Nanobody variants against a DUF6922 domain-containing protein

The target is a DUF6922 domain-containing protein from Bacteroidota.

Target sequence: MNTPKPHITDLSSHIFWDTDINSLDFESDAKLITHRVLEYGVLSDWQLIKKFYGLPKIKEIAVSLRTLDDVTLAFLCTIFHLQKTDFRCYRLRQSTGNSWTY

Starting nanobody, numbered sequentially along the chain: QVQLQESGGGLVQAGGSLRLSCAASGTGFSIYLMGWYRQAPGKEREFVAAIWEDGFAFYADSVKGRFTISRDNAKNTVYLQMNSLKPEDTAVYYCAVSVLSTRTGERYRYWGQGTQVTVSS

This is the structural model for those sequences.
């Protein structure tokens, strides 16, 4: 069955501190919305995007993000059965860390 | 701001158990995620376990099945039950909490001072 399109105001308003929330679209802004929910959202925000986007789409987005904090990364590794090295943000971090040693 | 007090660390033989506790105090925040990290000498700090406000828990692969995280929301306290301990679990364990300001909605993360866990072979 179709998953109803949520209204953007169903998400915590504080995760969009720098954007007019009424200008966002759940479908075309999926990457921005997912990143903000993963980094700044609470559990209800996560459950909303999980229900609307589905885990496969969230996985595709999440592995492509340039930054994720350690707790978010651990959570995603757990739910997707992935390694940290599957994430762009971790590979970018490791590359920078290796540079620091030399 | 939030203050964290860890307890429950110590010396234990391999195969033994310990229970860590971390009490969070402060006002003006909702604590949506509580968890534990650890740092062994010469290694980077690593994730151990975390639990959402609704009780959904998740674990690092290295501790899954041996450690159990739980929380008491009325006391703002998180617990880590560590069973079947191995020498590789030897580390300083840090409590961490993620909070949402009830006034501004801003998100913060706070860290405890750490408690030593030593597992002898």
């Amino acid at each position: 069955m179709n998953t109803p399109k949520p209204h953007i105001t169903d998400l915590s308003s504080h995760i969009f501190w720098d954007t007019d929330i009424n200008s966002l679209d759940f479908e075309s802004d999926a990457k921005l919305i997912t990143h903000r929910v993963l980094e700044y959202g609470v559990l209800s925000d996560w459950q909303l995007i999980k229900k609307f986007y589905g885990l496969p789409k969230i996985k595709e987005i999440a592995v492509s993000l340039r930054t994720l904090d350690d707790v978010t990364l651990a959570f995603l590794c757990t739910i997707f059965h992935l390694q940290k090295t599957d994430f762009r943000c971790y590979r970018l971090r490791q590359s920078t860390g290796n540079s620091w040693t030399y | 701001q939030v203050q964290l007090q860890e307890s429950g660390g110590g010396l234990v033989q391999a195969g033994g158990s310990l229970r860590l506790s971390c009490a969070a105090s402060g006002t003006g925040f909702s604590i949506y995620l509580m968890g534990w990290y650890r740092q062994a000498p010469g290694k980077e700090r690593e994730f151990v376990a975390a639990i959402w406000e609704d009780g959904f828990a998740f674990y690092a692969d290295s501790v899954k099945g041996r450690f159990t995280i739980s929380r008491d929301n009325a006391k703002n306290t998180v617990y880590l039950q560590m069973n079947s301990l191995k020498p590789e679990d030897t580390a300083v364990y840090y409590c961490a909490v993620s909070v949402l300001s009830t006034r501004t909605g801003e998100r913060y993360r706070y860290w405890g001072q750490g408690t030593q866990v030593t597992v002898s072979s």

All structures and effects on binding described here are computed, and none has been checked by experiment.

Candidate 1. The swap is L to R at position 100, in the binder's CDR3. The starting design, which serves as the parent, has no reliable pose on the target, so L100 has no known partners. The swap is predicted to be harmful. Trading a hydrophobic side chain for a long, charged one leaves the pose uncertain, and the parent stays.

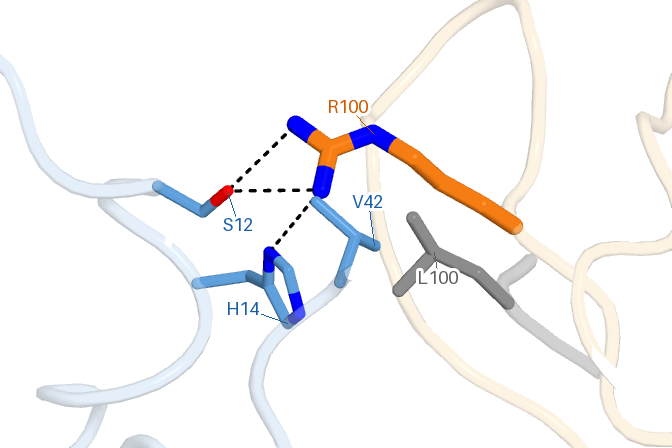
L to R at position 100 near target S12, H14 and V42, with the old side chain gray, the new one orange and target residues blue. Each close-up shows one of several predicted models, with close polar atoms joined by dashes; the description keeps to bonds found in a majority of the models.

Candidate 2. In CDR1, the swap is Y to E at position 32, where the tyrosine has no assignable contacts. The modelled interface deteriorates, and the pose remains unsettled. Losing an aromatic ring may remove useful packing surface, though these structures cannot show it.

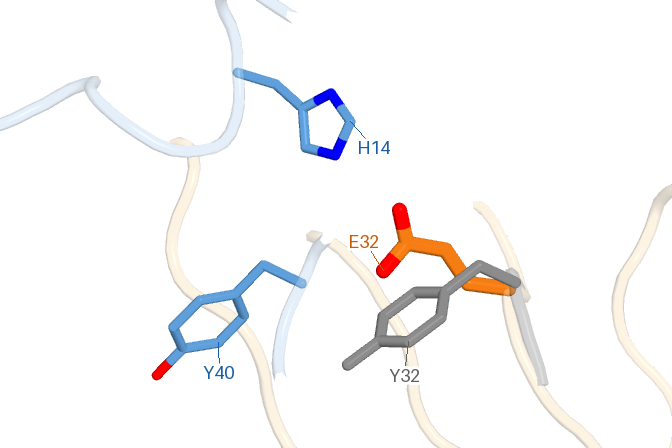
Y to E at position 32, with the parent overlaid on the new pose, near target H14 and Y40.

Candidate 3. Two swaps come together: F to W at position 56 in CDR2, and G to R at position 105 in CDR3. Neither old residue has a dependable partner. The modelled interaction gets weaker. Both swaps add bulk, but the pose is still uncertain and their effects cannot be separated.

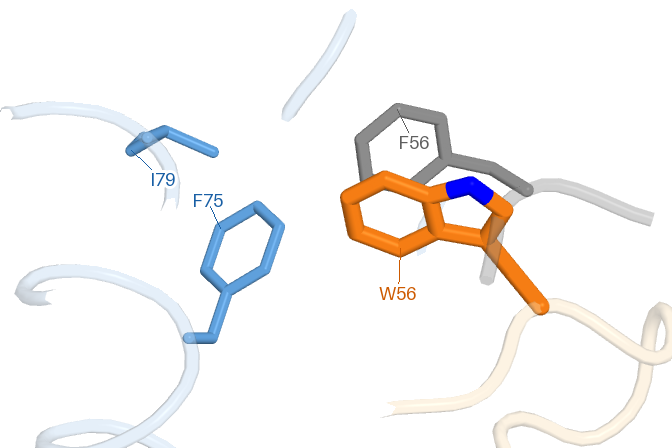
F to W at position 56 beside target F75 and I79.

Candidate 4. The swap is L to I at position 33, a CDR1 site with no established contacts. This is predicted to be harmful. Isoleucine is equally hydrophobic but branches closer to the backbone; without a trustworthy pose, the cause stays unknown.

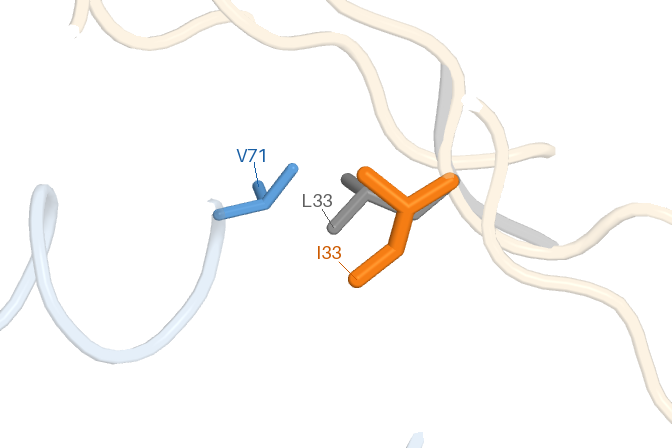
L to I at position 33, with the parent overlaid on the new pose, near target V71.

Candidate 5. This pairs W to F at position 52 in CDR2 with R to H at position 109 in CDR3, both without defined partners in the parent. Together they make the modelled interaction weaker. One shrinks a ring and the other removes most of a positive charge, but no dependable pose emerges to implicate either.

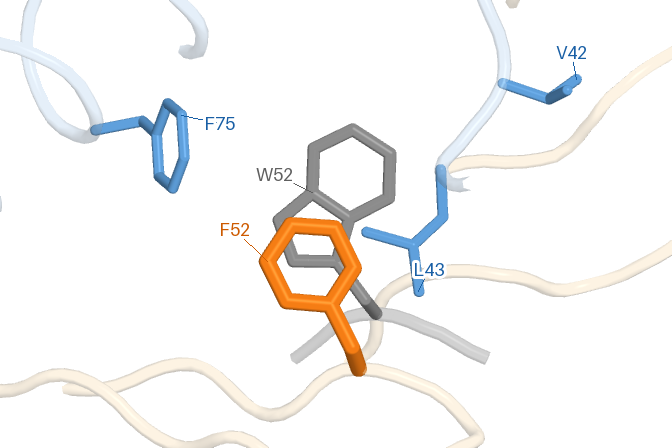
W to F at position 52 near target V42, L43 and F75.

Candidate 6. The swap is D to S at position 54 in CDR2, where the aspartate's contacts are unknown. The modelled interface deteriorates. Serine is shorter and uncharged, and the binder's placement remains too uncertain to say why that matters.

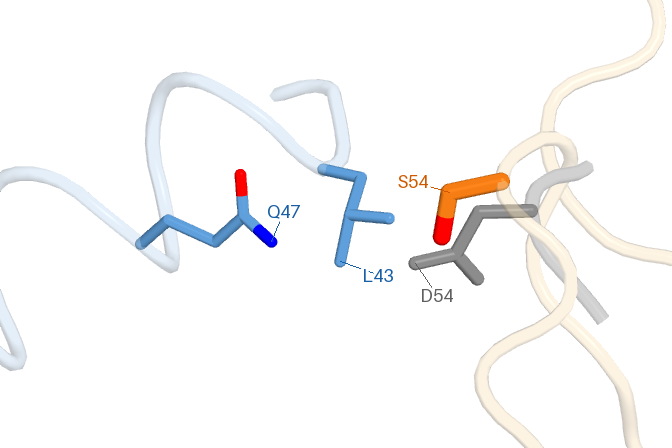
D to S at position 54 near target L43 and Q47.

Candidate 7. Position 52 changes on its own, from W to L, in a parent that gives the tryptophan no firm partners. The prediction is that this is harmful, and the pose stays unresolved. Both replacements tried here are smaller than tryptophan, so its broad ring may be useful.

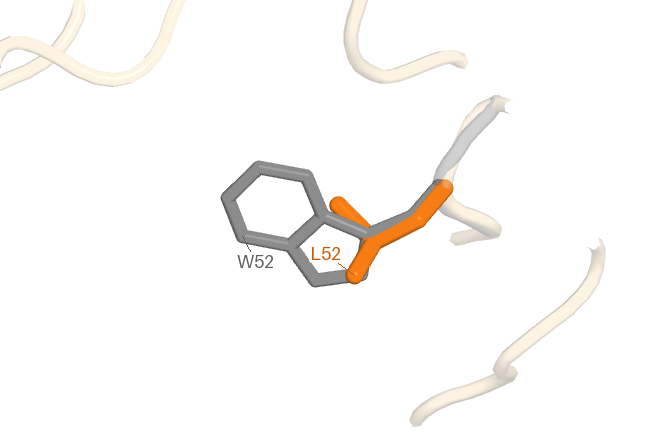
W to L at position 52, with the parent overlaid on the new pose and no target residue near enough to draw.

Candidate 8. The swaps are D to N at position 54 and R to L at position 107 in CDR3, neither site having reliable contacts. With both in place, the modelled interaction gets weaker. Each removes a charge, the pose remains doubtful, and neither can be singled out.

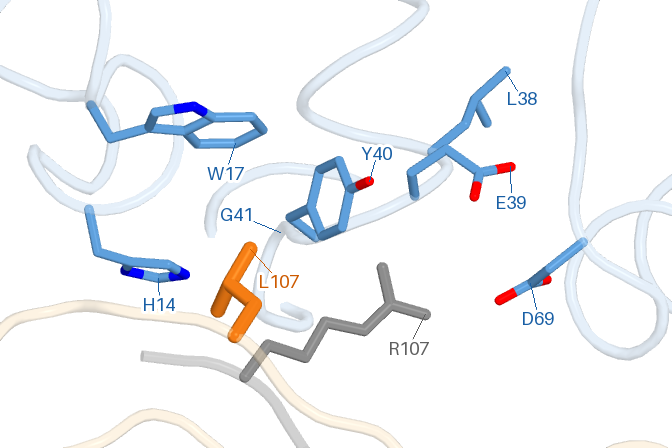
R to L at position 107 among target H14, W17, L38, E39, Y40, G41 and D69.

Candidate 9. F to L at position 58 in CDR2 accompanies R to E at position 109. The old residues have no assignable partners. The modelled interface deteriorates. A ring is lost and a charge reversed, but with no settled pose the contacts offer no explanation. The starting design remains the parent.

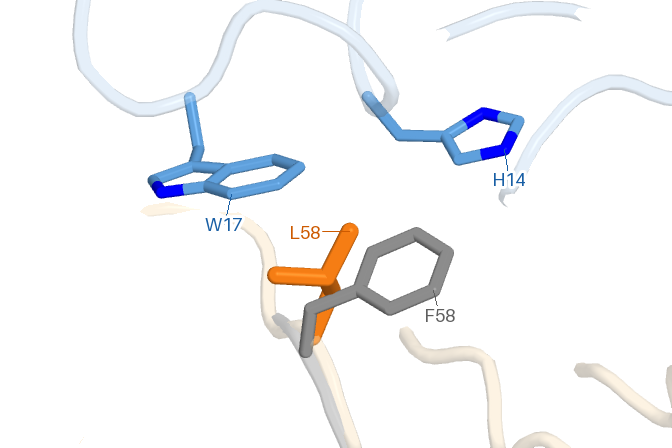
F to L at position 58, with the parent overlaid on the new pose, near target H14 and W17.

Candidate 10. The swap is L to P at position 100, where the leucine has no known partners. The modelled interface improves greatly, and this becomes the parent. The binder now has a defined pose, yet P100 makes no consistent contact with the target. Proline restricts the backbone, so it may hold CDR3 in a shape that lets other residues engage, which leucine and arginine would do less well.

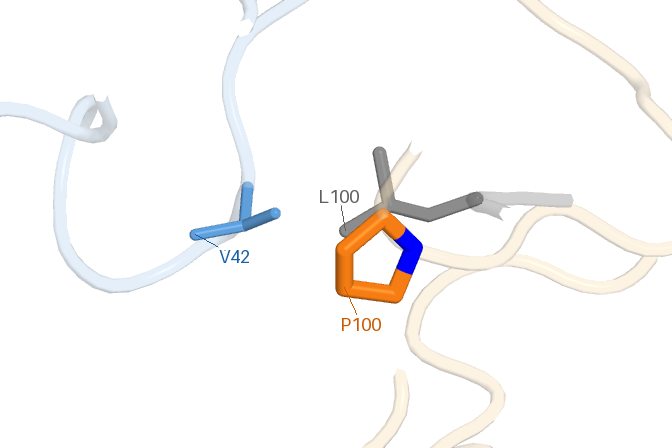
L to P at position 100 near target V42.

Candidate 11. The swap is F to W at position 58. In the parent, the phenylalanine rests against V71, A74, F75 and T78 on a target helix. The modelled interaction gets stronger, and the swap is carried forward. W58 keeps all these partners and adds a hydrogen bond to the backbone of target V71, while binder Y108 loses its packing against that valine. Tryptophan probably suits the site because it covers the largely hydrophobic patch and also has a ring NH to donate, which phenylalanine lacks.

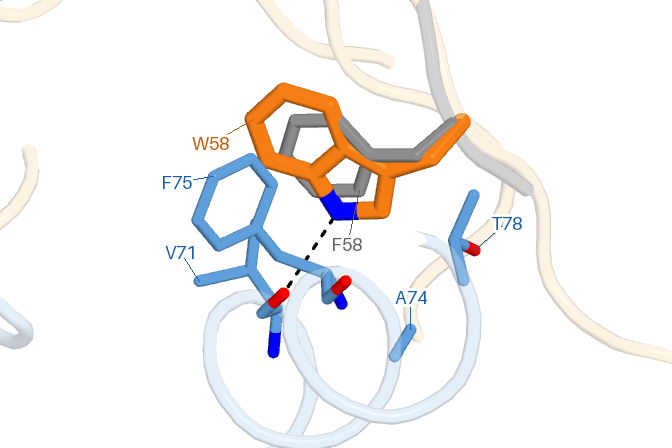
F to W at position 58 against target V71, A74, F75 and T78.

Candidate 12. The swap is D to W at position 54, where the aspartate lies against target L43. It is predicted to be very harmful, and the parent stays. W54 still touches L43, but binder W52 loses its packing on target V42 and L43, and binder Y32 loses target G41. The large ring may disturb the CDR2 loop, costing its neighbours their hold.

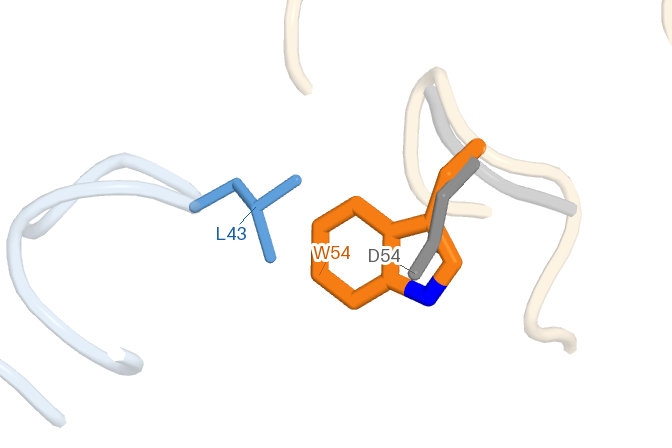
D to W at position 54 beside target L43.

Candidate 13. D to S at position 54 returns, now in a parent whose aspartate contacts target L43. The modelled interface deteriorates sharply. S54 also reaches L43, but binder E53 no longer does. Since both a small and a large replacement fare badly, bulk alone is not the explanation. Aspartate often stabilizes tight turns, and may do so here next to binder G55.

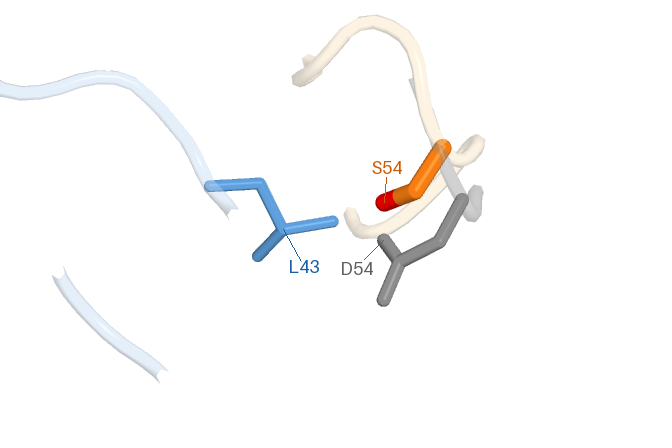
D to S at position 54 beside target L43.

Candidate 14. The swap is F to P at position 56, whose ring sits against target F75 and I79. The modelled interaction gets much weaker, and the binder no longer has a reliable pose. Proline removes the aromatic cover from these hydrophobic residues and constrains the CDR2 backbone; either could account for the loss.

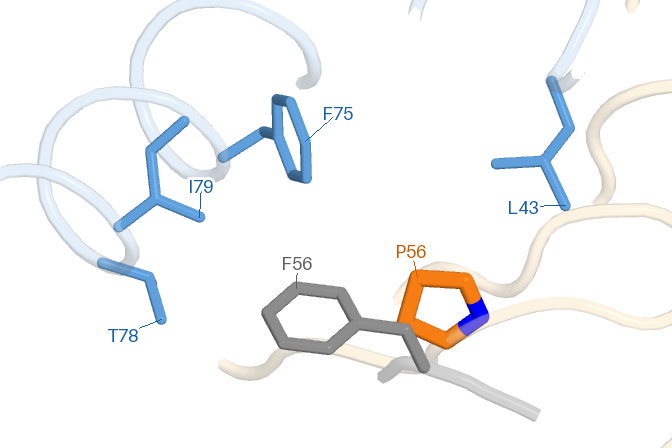
F to P at position 56 near target L43, F75, T78 and I79.

Candidate 15. The swap is D to I at position 54, replacing the aspartate that touches target L43. This is predicted to be severely harmful, and the pose becomes uncertain. A hydrophobic side chain might seem a natural partner for leucine, but isoleucine is poorly suited to many tight turns. The result fits a role for D54 in shaping the loop.

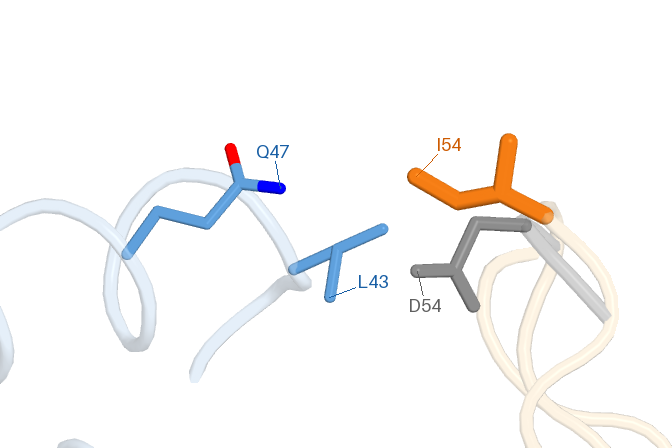
D to I at position 54, with the variant overlaid on the parent's pose, near target L43 and Q47.

Candidate 16. The swap is P to E at position 100, where the proline only grazes target H14 and V42. The modelled interface deteriorates greatly. The binder shifts, with E100 just brushing target S12 and V42. Binder Y32 loses its hydrogen bond to the target Y40 backbone and its packing on G41. Binder R107 trades a hydrogen bond to the target L38 backbone for one to the Y40 backbone and gains contact with V42, while the binder T104 backbone bonds to target H14. So much rearrangement from a barely contacting site suggests again that proline organizes CDR3.

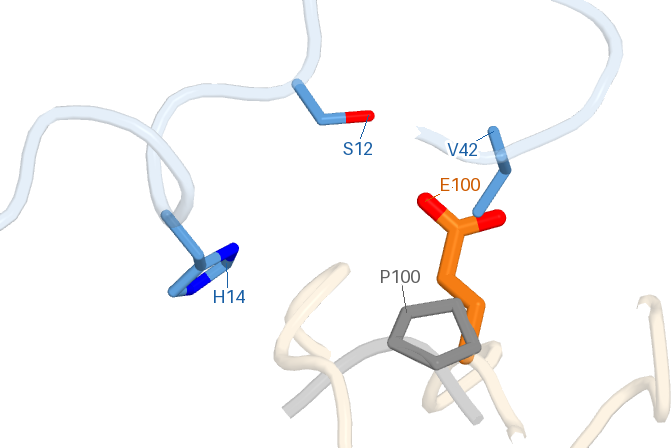
P to E at position 100 near target S12, H14 and V42.

Candidate 17. The swap is R to L at position 107. The arginine forms a salt bridge with target D69, hydrogen bonds to T72 and the backbones of L38 and E39, and packs against E39 and V71. The modelled interaction gets far weaker, so the parent stays. L107 contacts only target Y40, and binder R109 takes up a salt bridge with D69. Leucine cannot reproduce the arginine's polar network, and in this setting the new contacts apparently fail to compensate.

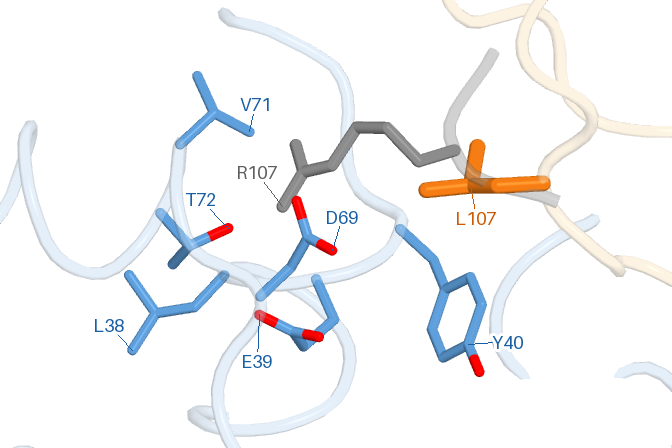
R to L at position 107 among target L38, E39, Y40, D69, V71 and T72.

Candidate 18. The swaps are R to L at position 107 and Y to W at position 108. In the parent, R107 has its polar network with target L38, E39, D69 and T72, and Y108 lightly touches target V71. The modelled interface improves, and both swaps are carried forward. L107 again lies against target Y40, while W108 only skims V71. Comparison with candidate 17 shows that W108 makes the difference when leucine is at 107, though it is not tested alone. The contacts do not explain this; the larger ring might support the shape of CDR3.

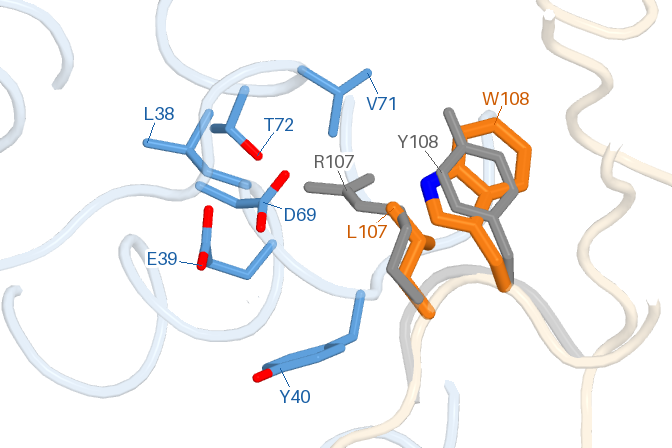
R to L at position 107 and Y to W at position 108 near target L38, E39, Y40, D69, V71 and T72.

Candidate 19. The swap is L to Y at position 107, where the leucine rests on target Y40. It is predicted to be strongly harmful, and the parent stays. Y107 leaves Y40 and packs against target E39 and V71. It reaches part of the arginine's former site, but perhaps falls short because it supplies neither that polar network nor the leucine's fit against Y40.

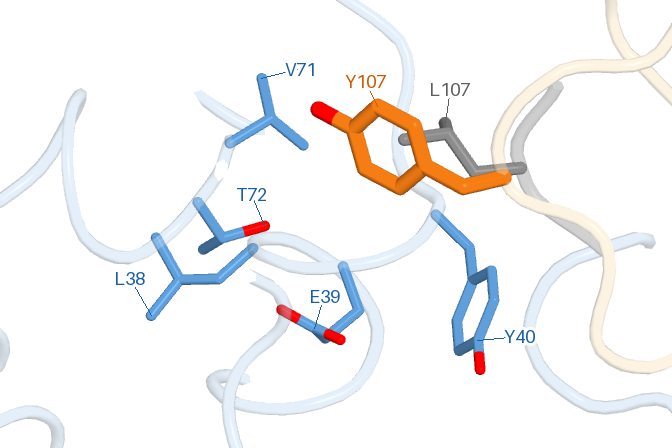
L to Y at position 107 near target L38, E39, Y40, V71 and T72.

The best design overall is candidate 18. It carries F to W at position 58, L to P at position 100, R to L at position 107 and Y to W at position 108. Its modelled interface is confidently placed and greatly improved over the start.

Final sequence: QVQLQESGGGLVQAGGSLRLSCAASGTGFSIYLMGWYRQAPGKEREFVAAIWEDGFAWYADSVKGRFTISRDNAKNTVYLQMNSLKPEDTAVYYCAVSVPSTRTGELWRYWGQGTQVTVSS

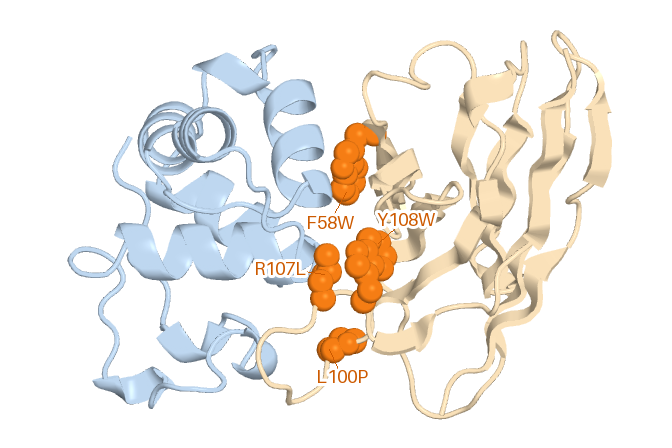
The final complex, with the target pale blue, the binder pale orange and side chains that differ from the start as orange spheres.

The predictions favor aromatic cover over two neighbouring target regions. On the helical patch, binder W58 packs against target V71, A74, F75 and T78 and hydrogen bonds to the V71 backbone, flanked by framework F47 on target V71 and A74 and binder F56 on target F75 and I79. Along the target's Y40 to L43 stretch, binder W52 covers V42 and L43, and binder Y32 lies against G41 and V42 while hydrogen bonding to the Y40 backbone. Target Y40 also forms a hydrogen bond with the backbone of binder G105 and packs against binder L107.

The models also favor residues that probably maintain the binder's loop shapes: proline at 100 and aspartate at 54. Position 107 depends on its neighbour, with arginine preferred to leucine beside Y108, and leucine preferred to tyrosine beside W108. The predictions argue against charged residues at 100, tryptophan, serine or isoleucine at 54, proline at 56, and leucine at 107 without the accompanying tryptophan. On weaker evidence, from uncertain poses, they also discourage glutamate at 32, isoleucine at 33 and leucine at 52.